Designing a nanobody against an archaeal cupin

The nanobody covers a patch of strands and adjoining loops on an archaeal cupin type-2 domain-containing protein, a surface that mixes hydrophobic, polar and charged side chains. All structures and binding effects described here are computed, and experiments would be needed to confirm them.

Target sequence: MSRIEVVRGSELGVGDSTQGIIRRKAFDSETAIVSLSQVAPGIVSGWHHHGTRQLYGFIVSGRLQLEYFLSKQEIADLNVGDFFYIPAELVHRDLNPNKDRELVVVNILVGSGPAVINVDSPSGKIR

Starting nanobody: EVQLVESGGGLVQPGGSLRLSCAASGFSFSDALYIGWVRRAPGKGEELVAYIFRIIGLTDYADSVKGRFTISADISKNTAYLQMNSLRVEDTAVYYCAKLENVFFIPSDHWGQGTLVTVSS

Here is the predicted structure of the unmutated complex.
Amino acid sequence: MSRIEVVRGSELGVGDSTQGIIRRKAFDSETAIVSLSQVAPGIVSGWHHHGTRQLYGFIVSGRLQLEYFLSKQEIADLNVGDFFYIPAELVHRDLNPNKDRELVVVNILVGSGPAVINVDSPSGKIR
Amino acid sequence: EVQLVESGGGLVQPGGSLRLSCAASGFSFSDALYIGWVRRAPGKGEELVAYIFRIIGLTDYADSVKGRFTISADISKNTAYLQMNSLRVEDTAVYYCAKLENVFFIPSDHWGQGTLVTVSS
């Protein structure tokens, strides 16, 4: 019989981190990756998408701006307590606009395949 | 008025131990994103040596002190602690506790007097 699995926040290890971002993975299964990210003040990510994965997020602390393009530039501006959804294959980039306050965000990537696919431009062309 | 009062420093020989305390007033540690200990050695910049990521209850340490120092807090007493074991001469510094908004860089202001730790034979 399956059990309820608990991962204690105090026991999260540091996963694959990049400069200015600490990622702490809670679950990494065939169908989902669940993580908590600490994002340094002022970080601006490159343009990317999540392949076939869908992303659900929640802002634990701080502020997040998500920039993407449809017919024109769009910006989703997110504050503590907000939930958000990023569809599969939608090219976007992330900004922590605060100069002194860290962004803390929970991300749930649903599906399979690569978690991040970097692209050169907001149009999403991959060479 | 936000105040942080550090205590417990002193002179100790290499290999010795000290326990630092930090009493907070004017705010609650329950509202902090991070509770940290920062040190400044004579003529040097600040180093974040230990912190509590309060929301998830996780502690972390600078590599220079990992395994020797332990940070803790008693939220009900609004007090933070740093247990320092196996002290080395290079641990000599003024130690400050802080409420921090991030762990990527240390702000340049808002420092009180701290507590001096001298490790010397």

Numbering is sequential along each chain rather than by an antibody scheme. All mutations are in the nanobody's binding loops, CDR1, CDR2 and CDR3. Each design is built on and compared with the parent sequence, meaning the best one so far.

Problem: What does Phe104→Ile in CDR3 do to the starting nanobody?

Solution: The modelled interaction gets much weaker, and the mutation is dropped. Phe104 lies against target Gly20, Ile22, Gln38, Val39, Ala40 and Glu102, whereas the variant cannot be placed reliably. A smaller, branched side chain may fit this patch less well, at least with the rest of the loop as it stands.

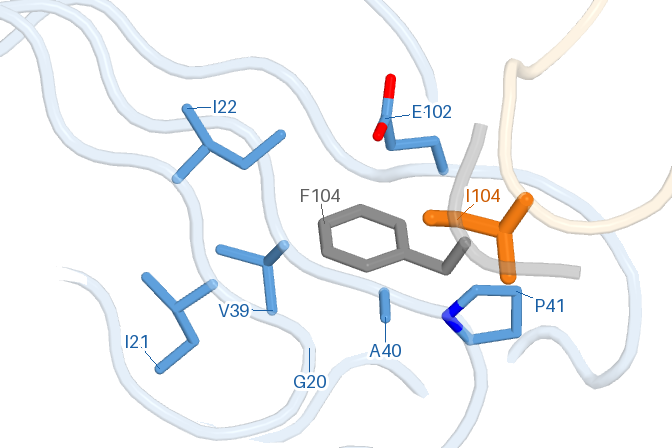
Phe104→Ile, with the old side chain gray, the new one orange and target residues, including Gly20, Ile22 and Glu102, blue. These views use one predicted model apiece and draw its polar contacts as dashes; the discussion ignores those that don't recur across predictions.

Problem: How does Leu58→Asp/Glu101→Lys, spanning CDR2 and CDR3, fare?

Solution: Predicted binding weakens, so the parent sequence stays. In it, Leu58 touches target Ser10, Leu12 and Arg24, and Glu101 forms a salt bridge with target Arg101. The variant has no dependable pose. Putting a charge beside target Leu12 is a plausible cost, but the mutations are not tested separately.

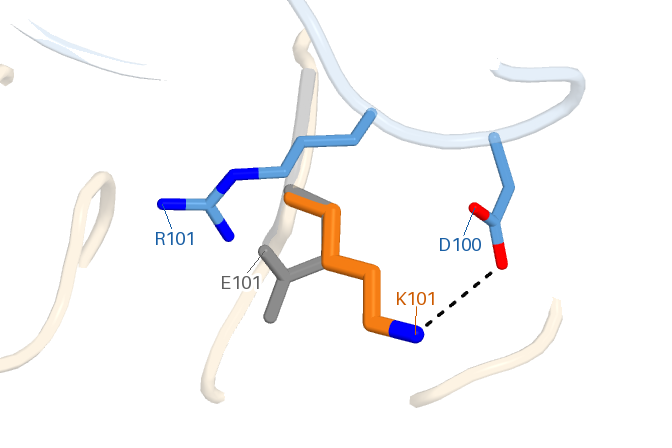
Glu101→Lys beside target Asp100 and Arg101.

Problem: What happens with Glu101→Lys/Pro107→Ser, both in CDR3?

Solution: The modelled interaction gets stronger, and this design becomes the parent sequence. Lys101 trades the salt bridge with target Arg101 for one with Asp100, keeping its backbone hydrogen bond to Glu102, although Arg101's like charge stays close. Ser107 hydrogen-bonds to target Asp100, where proline had no lasting contact, and binder Phe105 now touches Asp100 too. The loop probably suits that acidic residue better, though neither mutation can take the credit alone.

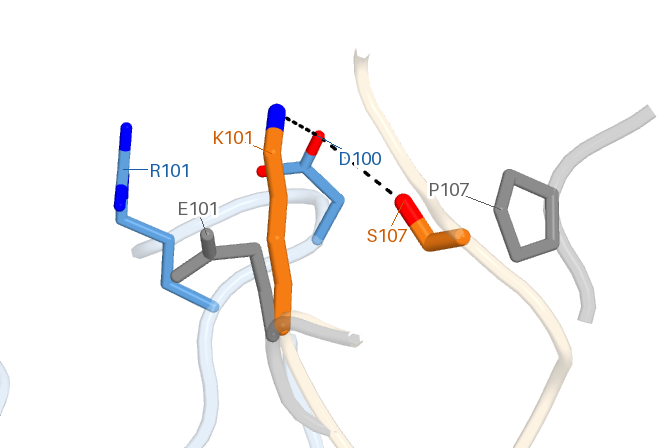
Glu101→Lys/Pro107→Ser with target Asp100 and Arg101.

Problem: What follows from Ser28→Thr in CDR1?

Solution: Predicted binding is essentially unchanged, and serine stays. Neither residue makes steady contact with the target, so the added methyl group presumably has nothing to act on.

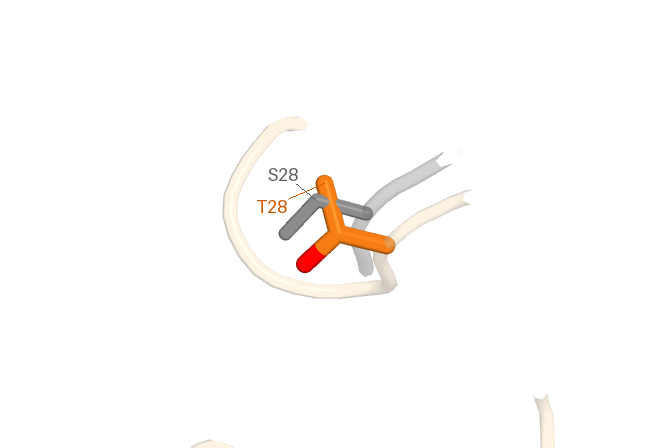
Ser28→Thr, with no target residue near enough to draw.

Problem: How does the interface respond to Ile56→Asn/Phe104→Lys, in CDR2 and CDR3?

Solution: A much weaker modelled interaction rules the pair out. In the parent sequence, Ile56 rests on target Gly9 and shares a backbone hydrogen bond with Ser10, while Phe104 covers the patch around target Ile22. No reliable pose emerges for the variant. Both mutations replace hydrophobic side chains with groups that are costly to remove from water, so either could be responsible.

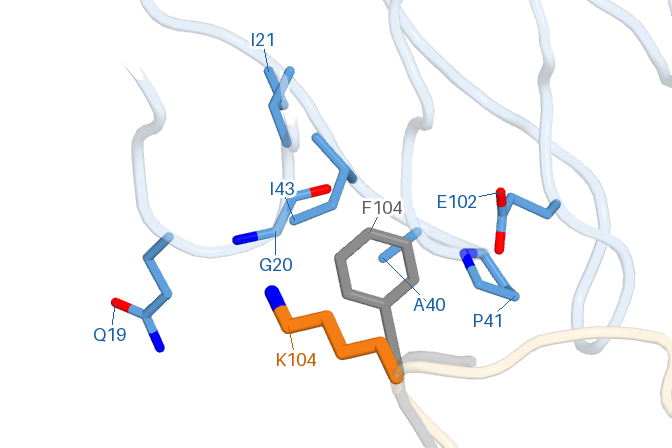
Phe104→Lys, laid onto the earlier design's pose, near target Gly20, Ala40 and Glu102.

Problem: What is the effect of Leu58→Phe in CDR2?

Solution: The modelled interaction gets weaker, so leucine is retained. Phenylalanine still reaches target Ser10 and Arg24 but loses Leu12, and binder Ser107 loses its hydrogen bond to target Asp100. A flat ring may follow this surface less closely than leucine does.

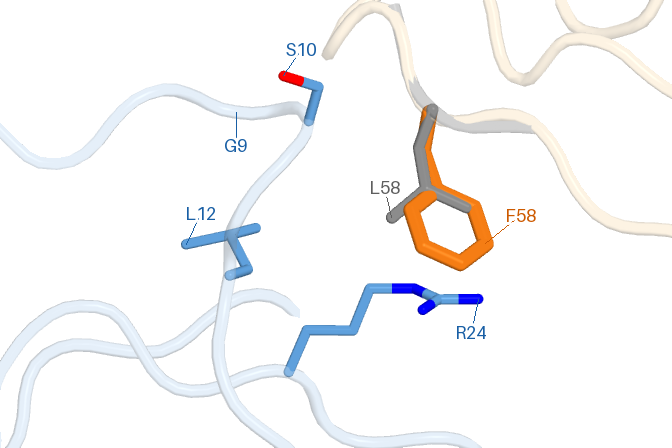
Leu58→Phe among target Gly9, Ser10, Leu12 and Arg24.

Problem: What comes of Asn102→Gly/Phe104→Ile in CDR3?

Solution: Predicted binding holds about level, and the parent sequence is kept. Glycine gives up asparagine's packing against target Pro41 and its hydrogen bond to the Asp100 backbone, and only grazes Glu102. Ile104 covers the same residues as phenylalanine and adds a backbone hydrogen bond to target Glu102. Binder Tyr51 and Asp60 engage target Arg24, while binder Phe105 and Ser107 let go of Asp100. Glycine's flexibility may help isoleucine settle, but the parent sequence has also changed since Phe104→Ile was tried alone.

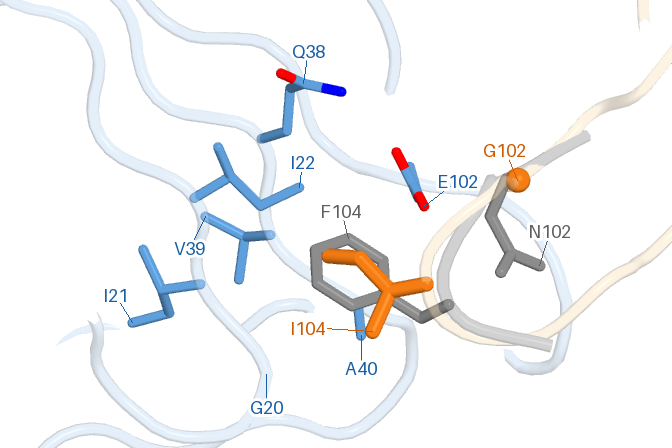
Asn102→Gly/Phe104→Ile with target Gly20, Ile22, Gln38 and Glu102.

Problem: How does Phe53→Leu in CDR2 turn out?

Solution: It strengthens the modelled interaction and is carried forward. Phenylalanine lies against target Leu36, Gln38 and Val104, of which leucine keeps only Gln38. However, binder Tyr51 gains hydrogen bonds to target Arg24 and Gln38, and binder Asp60 forms a salt bridge with Arg24. The smaller side chain may let these polar partners approach, outweighing the lost contacts, which also include binder Leu58 with target Ser10 and binder Ser107 with target Asp100.

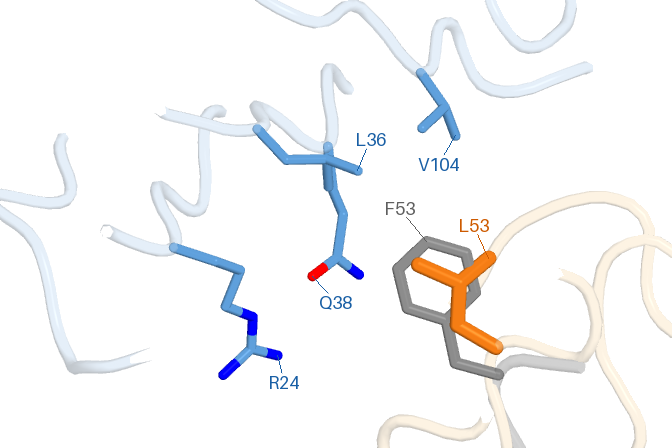
Phe53→Leu beside target Arg24, Leu36, Gln38 and Val104.

Problem: What does Ile56→Ser do in the same loop?

Solution: The modelled interaction becomes far weaker, and isoleucine stays. The parent's contacts with target Gly9 and Ser10 give way to an uncertain pose. Serine could in principle make the same backbone hydrogen bond, which suggests that isoleucine's hydrophobic bulk helps hold the loop in place.

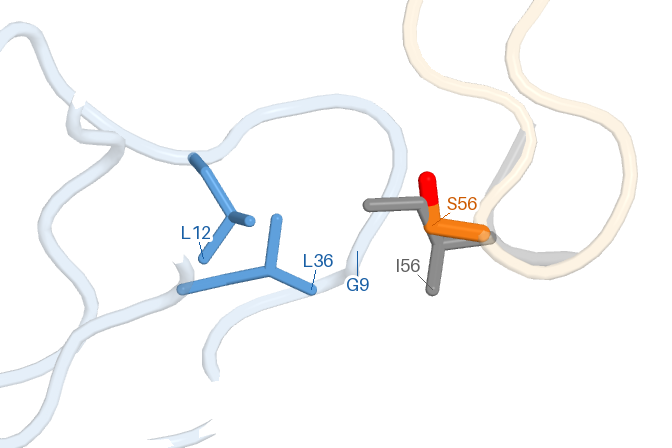
Ile56→Ser, laid onto the earlier design's pose, near target Gly9, Leu12 and Leu36.

Problem: Where does Tyr34→His in CDR1 lead?

Solution: The result is a stronger modelled interaction and a new parent sequence. Histidine keeps tyrosine's packing and hydrogen bonding with target Glu102, but neither it nor binder Tyr51 now hydrogen-bonds to target Gln38. The smaller ring may sit more comfortably against Glu102, though the contacts alone do not explain the gain.

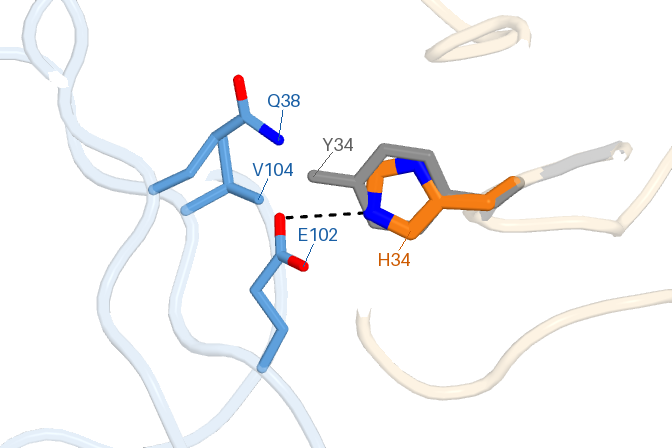
Tyr34→His with target Gln38, Glu102 and Val104.

Problem: How does Ser107→Thr in CDR3 compare with the parent sequence?

Solution: Computed binding is much the same, and the mutation is not adopted. By now Ser107 only brushes target Asp100, and threonine makes no lasting contact, so there appears to be little to lose.

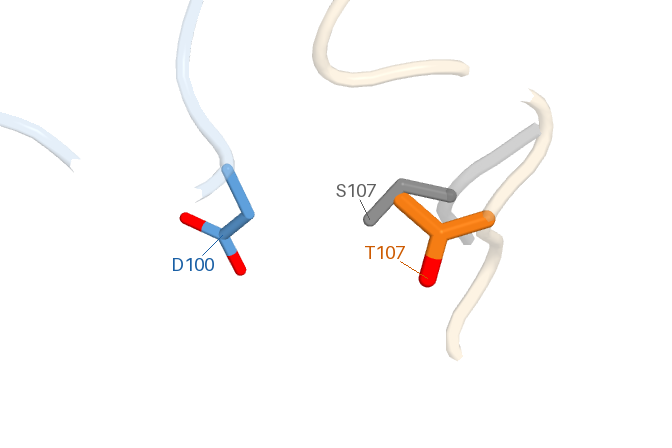
Ser107→Thr near target Asp100.

Problem: What happens with Lys101→Gln in CDR3?

Solution: The modelled interaction scarcely changes, and lysine remains. Glutamine keeps the backbone hydrogen bond to target Glu102 but loses the packing and salt bridge with Asp100. It also removes the like charge beside target Arg101, so lost attraction and relieved repulsion may roughly cancel.

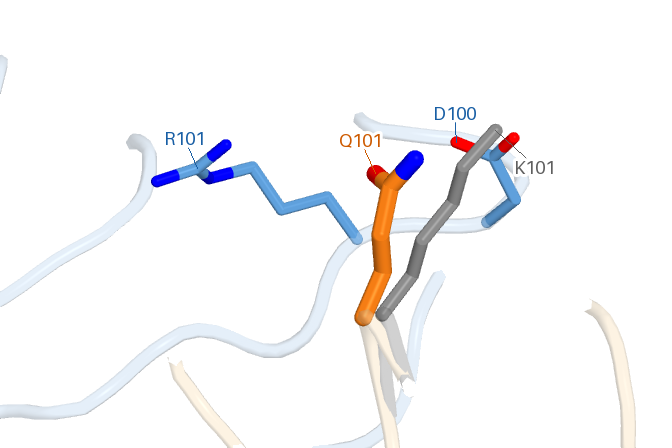
Lys101→Gln beside target Asp100 and Arg101.

Problem: What is the effect of Leu33→Trp/Val103→His, in CDR1 and CDR3?

Solution: Predicted binding gets much weaker, and both are discarded. Trp33 touches target Arg101 instead of Val104. His103 keeps the backbone hydrogen bond to target Glu102, adds one from its side chain and packs against Gln38. Meanwhile binder Leu53 shifts from target Gln38 to Val104, and binder Ile55 and Ile56 lose their packing against target Val60 and Gly9. The bulkier residues may lever CDR2 out of position, at a cost the new contacts cannot repay.

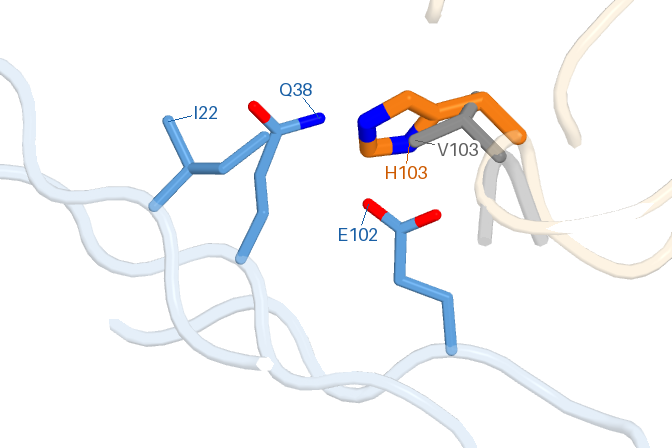
Val103→His with target Ile22, Gln38 and Glu102.

Problem: How does Ile56→Asn/Asn102→Lys, in CDR2 and CDR3, fare?

Solution: The modelled interaction weakens sharply, leaving the parent sequence in place. There, Ile56 meets target Gly9 and Ser10, and Asn102 meets target Pro41, Asp100 and Glu102. The variant cannot be positioned with confidence. This fits the other losses with a polar residue at binder position 56, although the lysine may contribute.

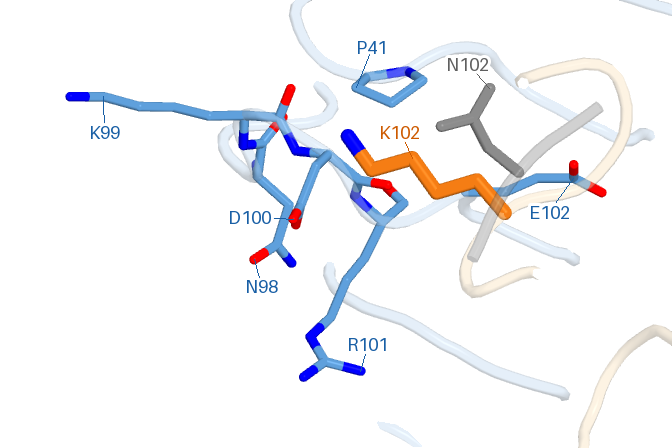
Asn102→Lys, laid onto the earlier design's pose, near target Pro41, Asp100, Arg101 and Glu102.

Problem: What comes of His34→Tyr/Ser108→Phe, in CDR1 and CDR3?

Solution: This design has a weaker modelled interaction and is set aside. Binder Tyr34 and Tyr51 regain their hydrogen bonds to target Gln38, while position 108 makes no steady contact before or after. The result agrees with the earlier preference for histidine, though an indirect effect of Phe108 cannot be excluded.

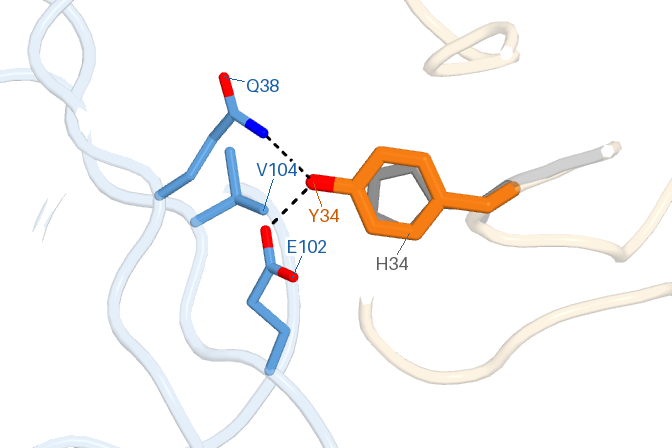
His34→Tyr beside target Gln38, Glu102 and Val104.

Problem: What does Lys101→Tyr/Phe104→Ser do in CDR3?

Solution: The modelled interaction gets far weaker, and neither mutation is kept. The pair removes the charge that meets target Asp100 and the ring that covers the Ile22 patch, and no trustworthy pose results. Since glutamine is tolerated at binder position 101, the small, polar Ser104 is the likelier cause, but this is not isolated.

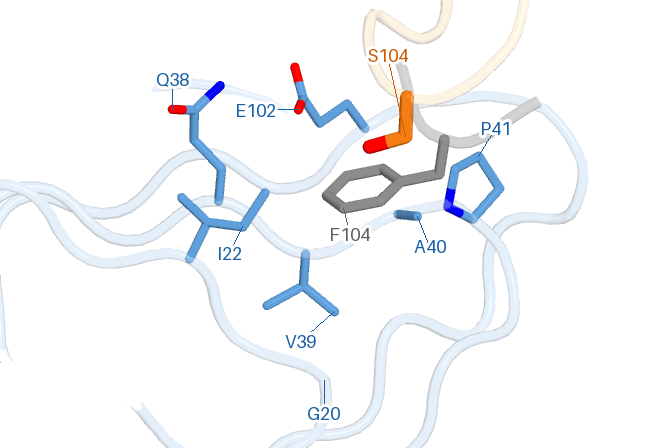
Phe104→Ser among target Gly20, Ile22, Gln38, Val39 and Ala40.

The best design overall carries Tyr34→His/Phe53→Leu/Glu101→Lys/Pro107→Ser. Its modelled interaction is much stronger than that of the starting nanobody, and its interface is predicted with confidence.

Final nanobody: EVQLVESGGGLVQPGGSLRLSCAASGFSFSDALHIGWVRRAPGKGEELVAYILRIIGLTDYADSVKGRFTISADISKNTAYLQMNSLRVEDTAVYYCAKLKNVFFISSDHWGQGTLVTVSS

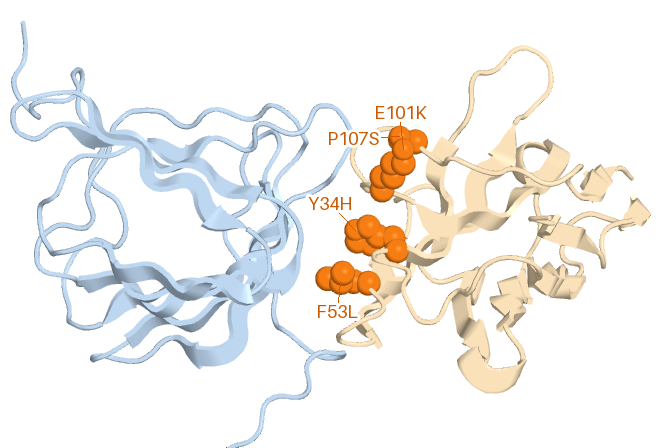
The whole final complex, with the target pale blue, the binder pale orange and the side chains that differ from the start as orange spheres.

Against this target, the predictions favor hydrophobic anchors in CDR2 and CDR3: Phe104 on the patch around target Ile22, Ile56 against target Gly9, and Leu58 against target Leu12 and Arg24. Isoleucine serves at binder position 104 only in the design that also has Gly102. Moderate size is preferred nearby, with leucine at position 53, where it accompanies polar bonds from binder Tyr51 and Asp60 to target Arg24, and histidine at position 34, facing target Glu102.

Along the target's charged loop, the predictions favor Lys101 and Ser107 together over the starting pair, with Gln101 or Thr107 doing about as well and the CDR3 backbone hydrogen-bonded to target Glu102. They disfavor designs with polar side chains at binder positions 56 or 104, phenylalanine or aspartate at 58, or added bulk at 33 and 103 together. An extra hydrogen bond seems worth little if the hydrophobic packing is disturbed to make it.